Tuning a minibinder against a PIN family toxin

The binder covered a mostly helical surface of a putative PIN family toxin, a toxin-antitoxin system component from the FCB group of bacteria. Leucines and a phenylalanine formed a greasy patch there, bordered by charged side chains and a loop. All structures and binding changes described here came from computer prediction, with nothing measured at the bench.

Target sequence: MIYAVIDTNVLVSALLTHNLGVATAKVLDSIAKGDITCVYNEDILMEYREVLHRPKFKFPERKIDLLLTFITQKGIHSDRVPFDGNMPDEKDRPFYEVSLSLEDSFLVTGNLKHFPVTPKVVTPSQFIAIIEGR

Starting binder, 66 residues: SEEEEIRKFLVEFFRILKEGKLSAAEIFFKLADKMKERGVSIDKFVFSVLMMGEKEEEDILKEVDQ

The predicted pose of the binder on its target:
Amino acid sequence: MIYAVIDTNVLVSALLTHNLGVATAKVLDSIAKGDITCVYNEDILMEYREVLHRPKFKFPERKIDLLLTFITQKGIHSDRVPFDGNMPDEKDRPFYEVSLSLEDSFLVTGNLKHFPVTPKVVTPSQFIAIIEGR
Amino acid sequence: SEEEEIRKFLVEFFRILKEGKLSAAEIFFKLADKMKERGVSIDKFVFSVLMMGEKEEEDILKEVDQ
């Protein structure tokens, strides 16, 4: 089983695209199929809900509600492990810290520069290559 | 075909949603047992709702109104 913390922007990109072949859409499909178990905590869910409801995205409530319900139903809750290092954006800290709670988990993000350089922090494209190769 | 069965559940989902009494999550839980009984993939249904474009939604809503 592959465990992953999903950066909010990956979910945003997946919902915005009409091209199911892009990496973020493939990540969402892998979550739906159960090939990946999402890891989350309450801080992450709060950010998901806040960002996904931003008026500029115009996401229908049915999509936001169903996405977050599915993540919590299929995913696992794991709480943060403290990380004392520098974070360029403090809103990213909960995502990284939850990923530390499961050593073998990934953190999937389009913003590698926002996180420590480590094999667990990967882009959507890198992540899809990993799960298709395993 | 499974695609035709998924479309039937999509029509029912939007029919109930249009009534305005239940959230998307509540409707999903009501339909999930029926999908399991008929051997219809719940994950494909969820993915279809999440990725549905405006044109596909319009086509579904036309069927809801018939």
């Amino acid at each position: 089983m592959i465990y992953a913390v999903i950066d909010t922007n990956v979910l945003v990109s997946a919902l915005l695209t009409h091209n199911l072949g892009v990496a973020t859409a493939k990540v969402l499909d892998s979550i739906a199929k159960g090939d990946i178990t999402c890891v989350y905590n309450e801080d992450i869910l709060m950010e998901y809900r806040e960002v996904l409801h931003r008026p500029k995205f115009k996401f229908p409530e049915r999509k936001i509600d169903l996405l977050l319900t599915f993540i919590t139903q299929k995913g696992i809750h794991s709480d943060r492990v403290p990380f004392d290092g520098n974070m360029p954006d403090e809103k990213d800290r909960p995502f990284y810290e939850v990923s530390l709670s499961l050593e073998d988990s990934f953190l999937v993000t389009g913003n590698l520069k926002h996180f420590p350089v480590t094999p667990k922090v990967v882009t959507p494209s890198q992540f899809i290559a990993i799960i298709e190769g395993r | 075909s499974e695609e035709e069965e998924i479309r039937k559940f999509l029509v029912e989902f939007f029919r109930i949603l249009k009534e305005g009494k239940l959230s998307a999550a509540e409707i999903f839980f009501k339909l999930a047992d029926k999908m399991k009984e008929r051997g219809v993939s719940i994950d494909k249904f969820v993915f279809s709702v999440l990725m549905m474009g405006e044109k596909e939604e319009e086509d579904i809503l036309k069927e809801v109104d018939q």

In the starting model, the binder's third helix laid V46, F47, V49 and L50 across the target's L28, L66, L67 and F70. Its second helix met the target's R62, D65, L66 and T69, and its first helix also touched R62. Each variant was made from the best design so far and compared with it. Every swap named is in the binder.

A24F ranked far worse than the starting design. The alanine had sat against the target's R62 and D65, with its backbone hydrogen-bonded to D65. Phenylalanine kept only the R62 contact, while the binder's F14 and L17 lost R62 and its A25 lost a backbone bond to D65. The ring probably held the two proteins apart.

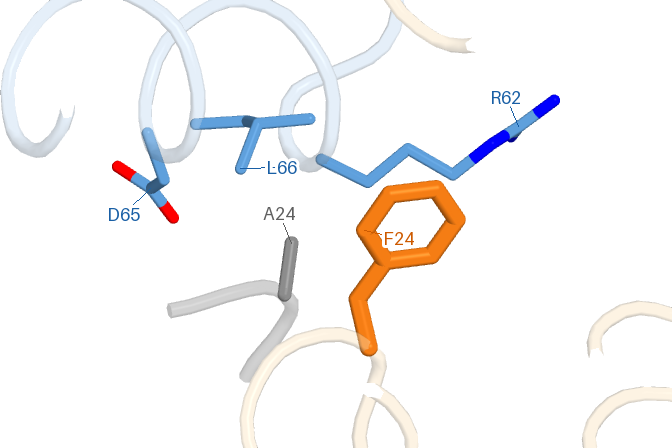
A24F beside the target's R62, D65 and L66, with the old side chain in gray, the new one in orange and target residues in blue. Each close-up shows one of several predicted models, with close polar atoms joined by dashes; the discussion ignores those that don't recur across predictions.

With A25S, predicted affinity was higher. Serine preserved the alanine's backbone bond to the target's D65 and its contact with T69, and added a side-chain hydrogen bond to D65. A small hydroxyl is a natural partner for a nearby carboxylate, which may explain the gain. This became the best design so far.

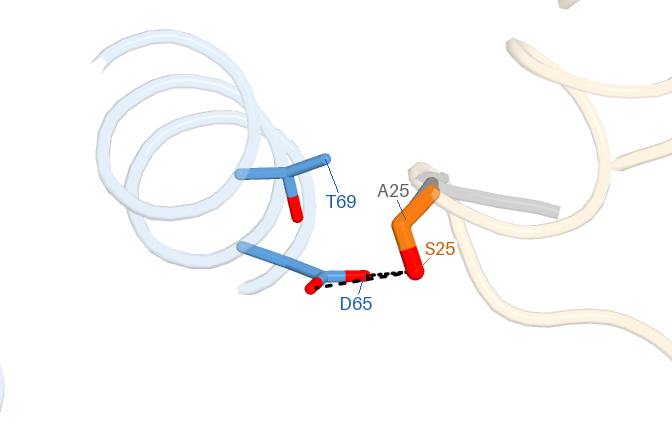
A25S with the target's D65 and T69.

L50D+M52D scored far below that design. The binder's L50 had nestled among the target's L28, K63, L66 and L67, and the backbones of both L50 and M52 had bonded to K63. The variant could not be placed reliably on the target. Burying a charge among leucines is a likely cost, although neither swap was tested alone.

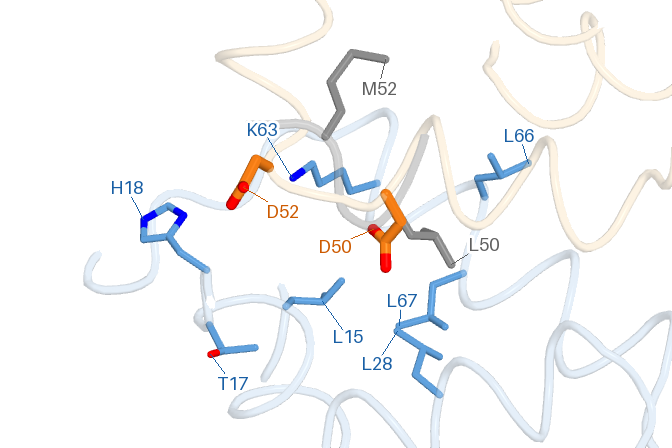
L50D+M52D laid onto the earlier design's pose, near the target's L15, L28, K63, L66 and L67.

A24I+M51L was also expected to be a much weaker binder. Before the swaps, the binder's A24 had met the target's R62 and D65, and its M51 had touched the target's A14 and L20. Afterward the binding arrangement was uncertain. Isoleucine may have crowded position 24, but the two effects could not be separated.

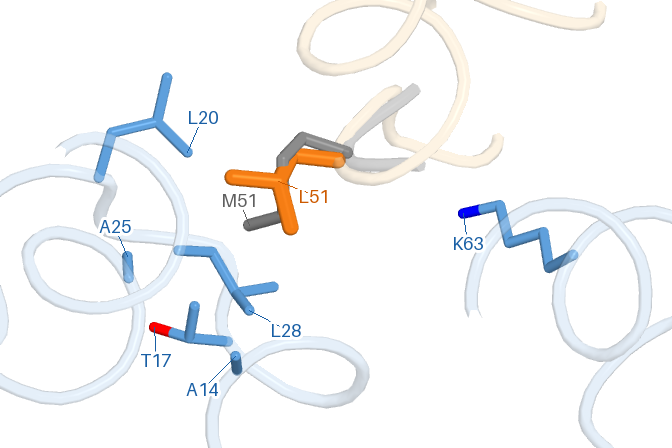
M51L among the target's A14, T17, L20, A25, L28 and K63.

M51F ranked better and was carried forward with A25S. The ring kept methionine's contact with the target's L20 but not with A14. Elsewhere, the binder's F13 reached R62 and L66 and its A24 reached L66, while S25 lost its side-chain bond to D65 and its contact with T69. A rigid ring may suit this hydrophobic spot, though such mixed changes did not clearly explain the result.

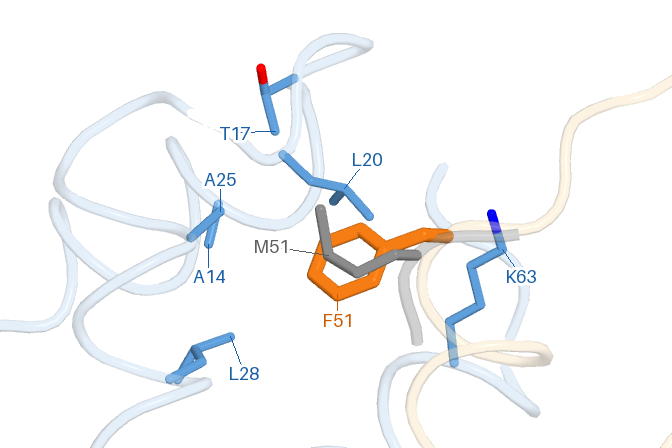
M51F with the target's A14, T17, L20, A25 and L28.

Predicted affinity was far lower with A24E. Alanine had fitted against the target's R62, D65 and L66, whereas the glutamate variant had no dependable binding position. Glutamate can pair with arginine, but here it probably brought too much bulk and put a negative charge beside D65.

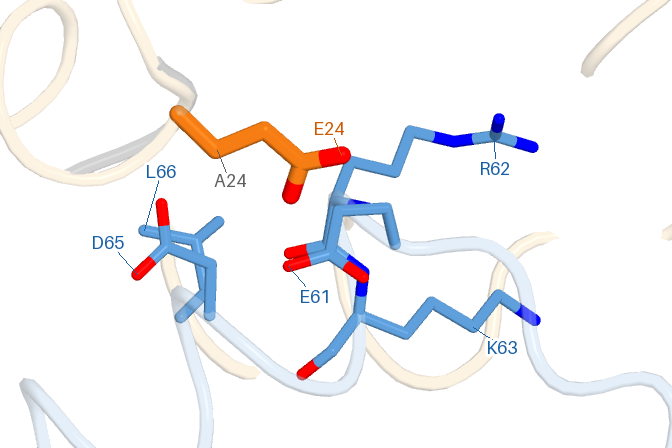
A24E laid onto the earlier design's pose, by the target's E61, R62, D65 and L66.

F28V+F29Q scored above the best design so far, and both swaps were kept. The binder's F28 had rested on the target's L66 and T69, and its F29 on T69 and Q73. Valine only grazed L66, and glutamine made no lasting contact. Despite some losses elsewhere, the binder's S23 gained a hydrogen bond to D65, and S25 recovered its side-chain bond to D65 and its packing against T69. Removing the rings may have let the start of the second helix settle around the aspartate, but neither swap could be credited alone.

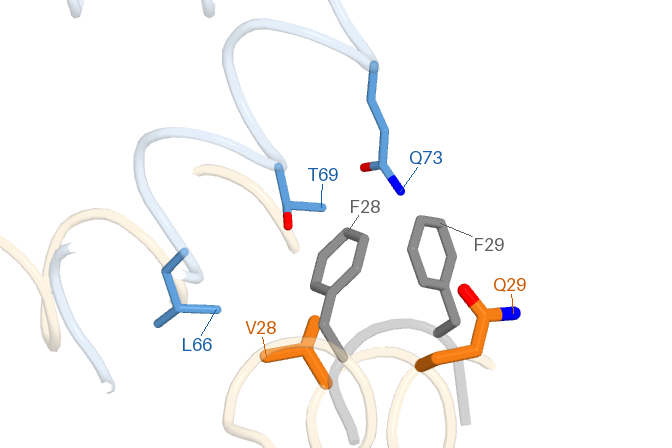
F28V+F29Q facing the target's L66, T69 and Q73.

L50I left predicted affinity about the same and was not adopted. Isoleucine retained leucine's backbone bond to the target's K63 and its contacts with L66 and L67, though it no longer leaned on L15 or K63. Either hydrophobic shape seemed adequate here.

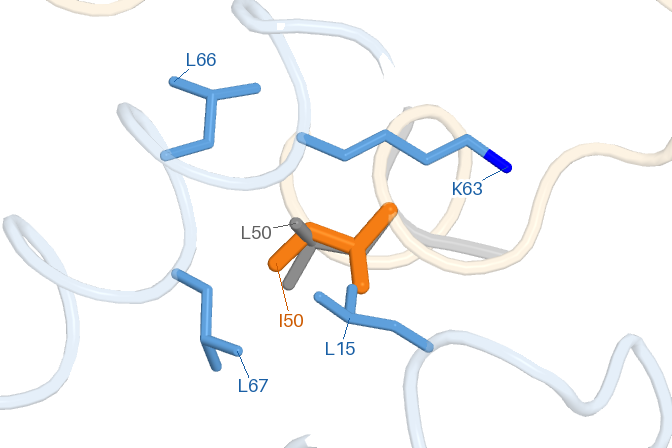
L50I among the target's L15, K63, L66 and L67.

E57A ranked about level, so the glutamate stayed. It had formed a salt bridge with the target's R62, which alanine scarcely reached. Salt bridges exposed to water often contribute little, and that may have been true of this one.

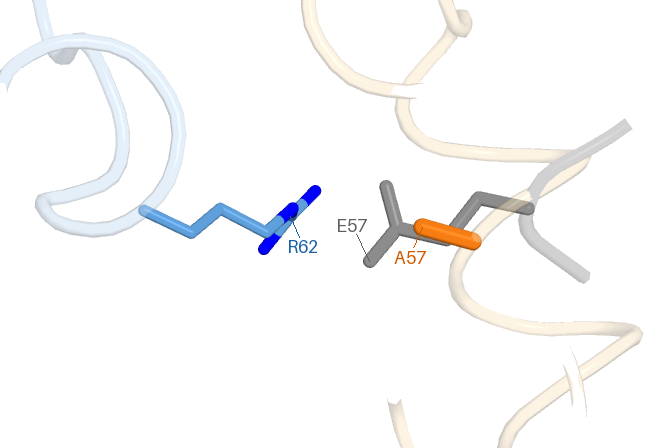
E57A opposite the target's R62.

F47Q was expected to hurt binding badly. The phenylalanine had spanned the target's L28, D29, A32 and F70. Glutamine hydrogen-bonded to D29 and still touched A32, but left L28 and F70. The binder's S23 and F51 also lost their bonds to the target's D65 and H18, respectively. A new polar bond apparently could not replace the ring's broad hydrophobic contact.

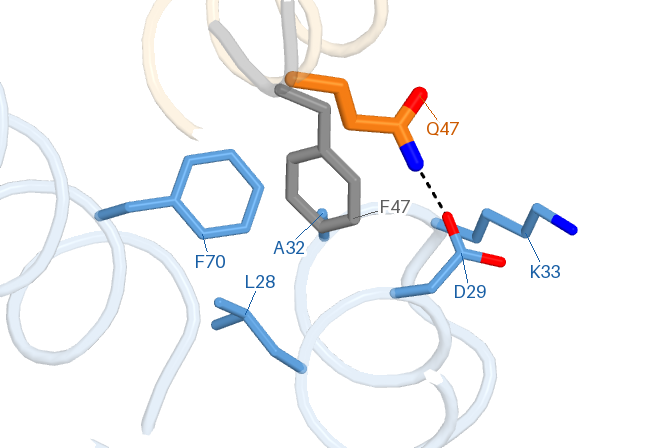
F47Q with the target's L28, D29, A32, K33 and F70.

L17I+A24V scored far below the best design so far. Isoleucine lost the leucine's steady contact with the target's R62. Valine still touched R62, D65 and L66, but the bonds to D65 from the binder's position 24, S23 and S25 disappeared. That disruption was a plausible cause, though the pair alone could not show which swap was responsible.

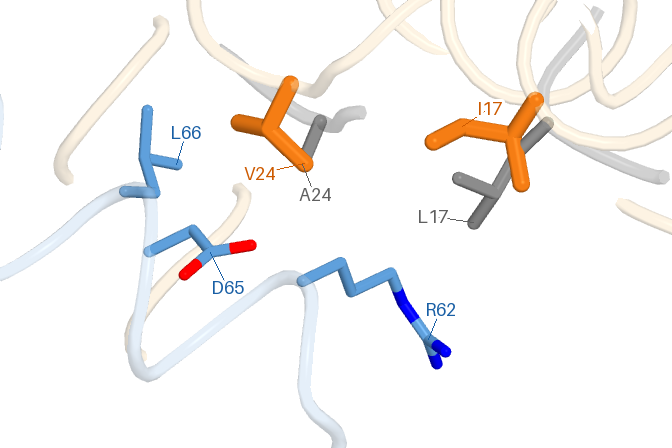
L17I+A24V near the target's R62, D65 and L66.

F51Y was expected to make little difference and was not kept. In the best design so far, F51 touched the target's T17, L20 and A25 and made a backbone bond to H18. Tyrosine retained only L20. The contacts did not explain the tie, but both residues offered an aromatic ring.

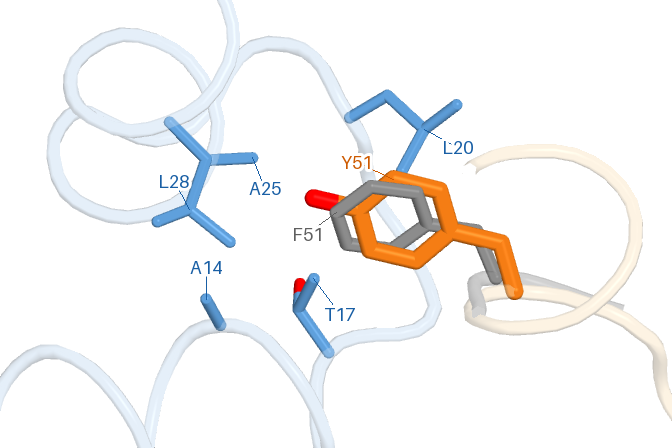
F51Y with the target's A14, T17, L20, A25 and L28.

A24V on its own ranked far worse. Valine touched the target's R62 and L66, as alanine had, but lost D65, and the binder's S23 and S25 again lost their bonds to that aspartate. This swap was therefore enough to do the damage without L17I, probably because its branched side chain needed more room than the site offered.

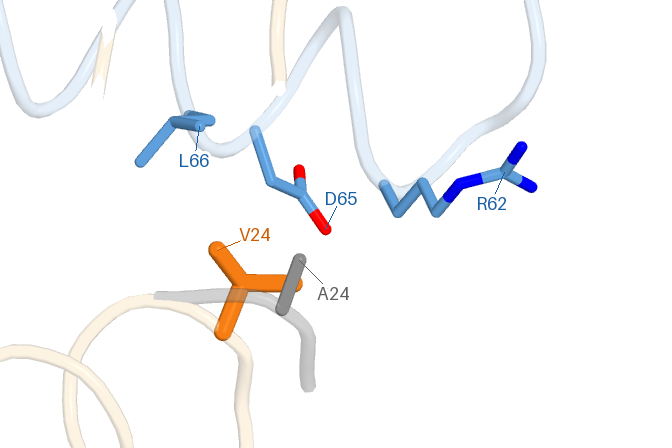
A24V against the target's R62, D65 and L66.

V49Y gave a much lower predicted affinity. Tyrosine kept valine's contacts with the target's R62 and L66, added a hydrogen bond to R62, and both touched and bonded to K63. However, the binder's F14 lost R62, while S23 and A24 lost bonds to D65. The larger residue seemed to gain its contacts at its neighbors' expense.

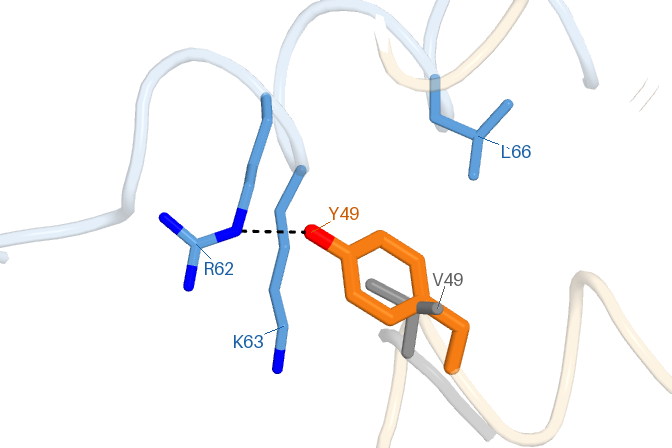
V49Y beside the target's R62, K63 and L66.

A24S ranked worse, though by less than the larger replacements at this position. Serine kept the backbone bond to the target's D65 and added hydrogen bonds to D65 and the backbone of R62, while the binder's V49 lost R62. The extra bonds did not account for the decline. Perhaps even a hydroxyl was too bulky, or too costly to strip of water, in so snug a site.

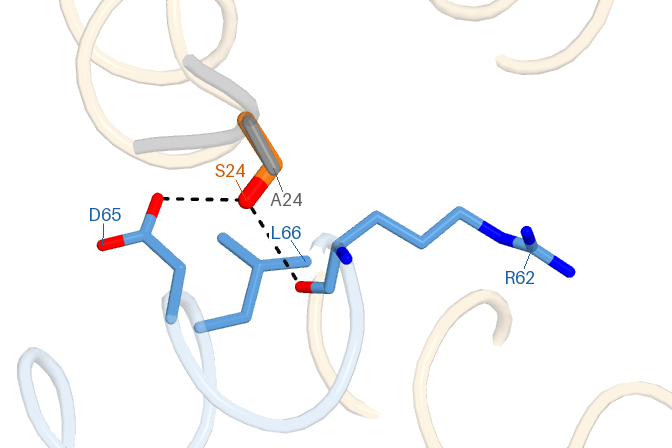
A24S with the target's R62, D65 and L66.

F51L was expected to be a weaker binder. Of phenylalanine's partners on the target, leucine kept L20 and lost T17, H18 and A25, and the binder's A24, F47 and V49 also shed contacts. Tyrosine had made the same local losses without a penalty, so the absence of a ring was the likelier reason.

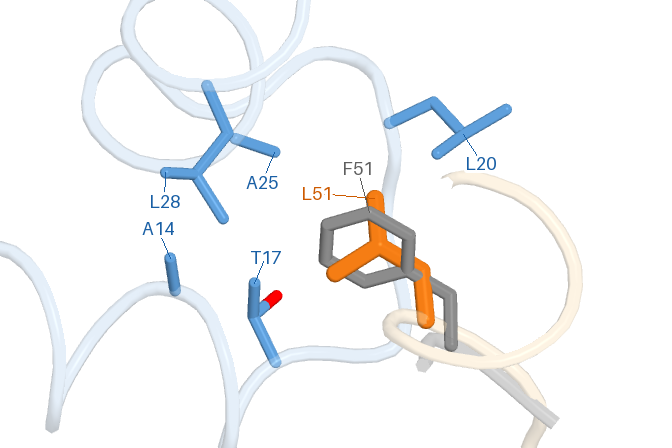
F51L among the target's A14, T17, L20, A25 and L28.

The best design overall carried A25S+F28V+F29Q+M51F. It ranked far better than the start, and its interface was predicted with confidence.

Final binder: SEEEEIRKFLVEFFRILKEGKLSASEIVQKLADKMKERGVSIDKFVFSVLFMGEKEEEDILKEVDQ

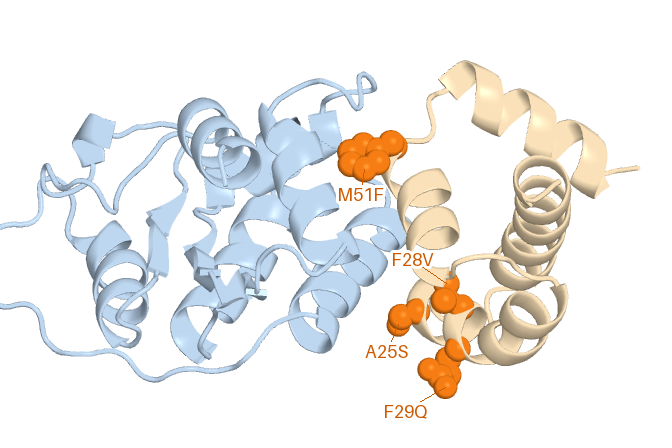
The final complex, with the target in pale blue, the binder in pale orange and side chains that differ from the start as orange spheres.

Against this target, the predictions favored a close approach to D65 by binder positions 23 to 25, with alanine at 24 between hydrogen-bonding serines. Smaller residues at 28 and 29, tested only together, did better than the phenylalanines. On the third helix, the models favored phenylalanine at 47 over the target's L28 and F70, a compact valine at 49, leucine or isoleucine at 50 against L66 and L67, and an aromatic ring at 51 by L20. The salt bridge from position 57 appeared dispensable. The changes to avoid were anything larger than alanine at 24, a bulky ring at 49, a polar replacement at 47, and aspartates at 50 and 52 together. New hydrogen bonds were not expected to pay when they came at the cost of hydrophobic packing or the fit around D65.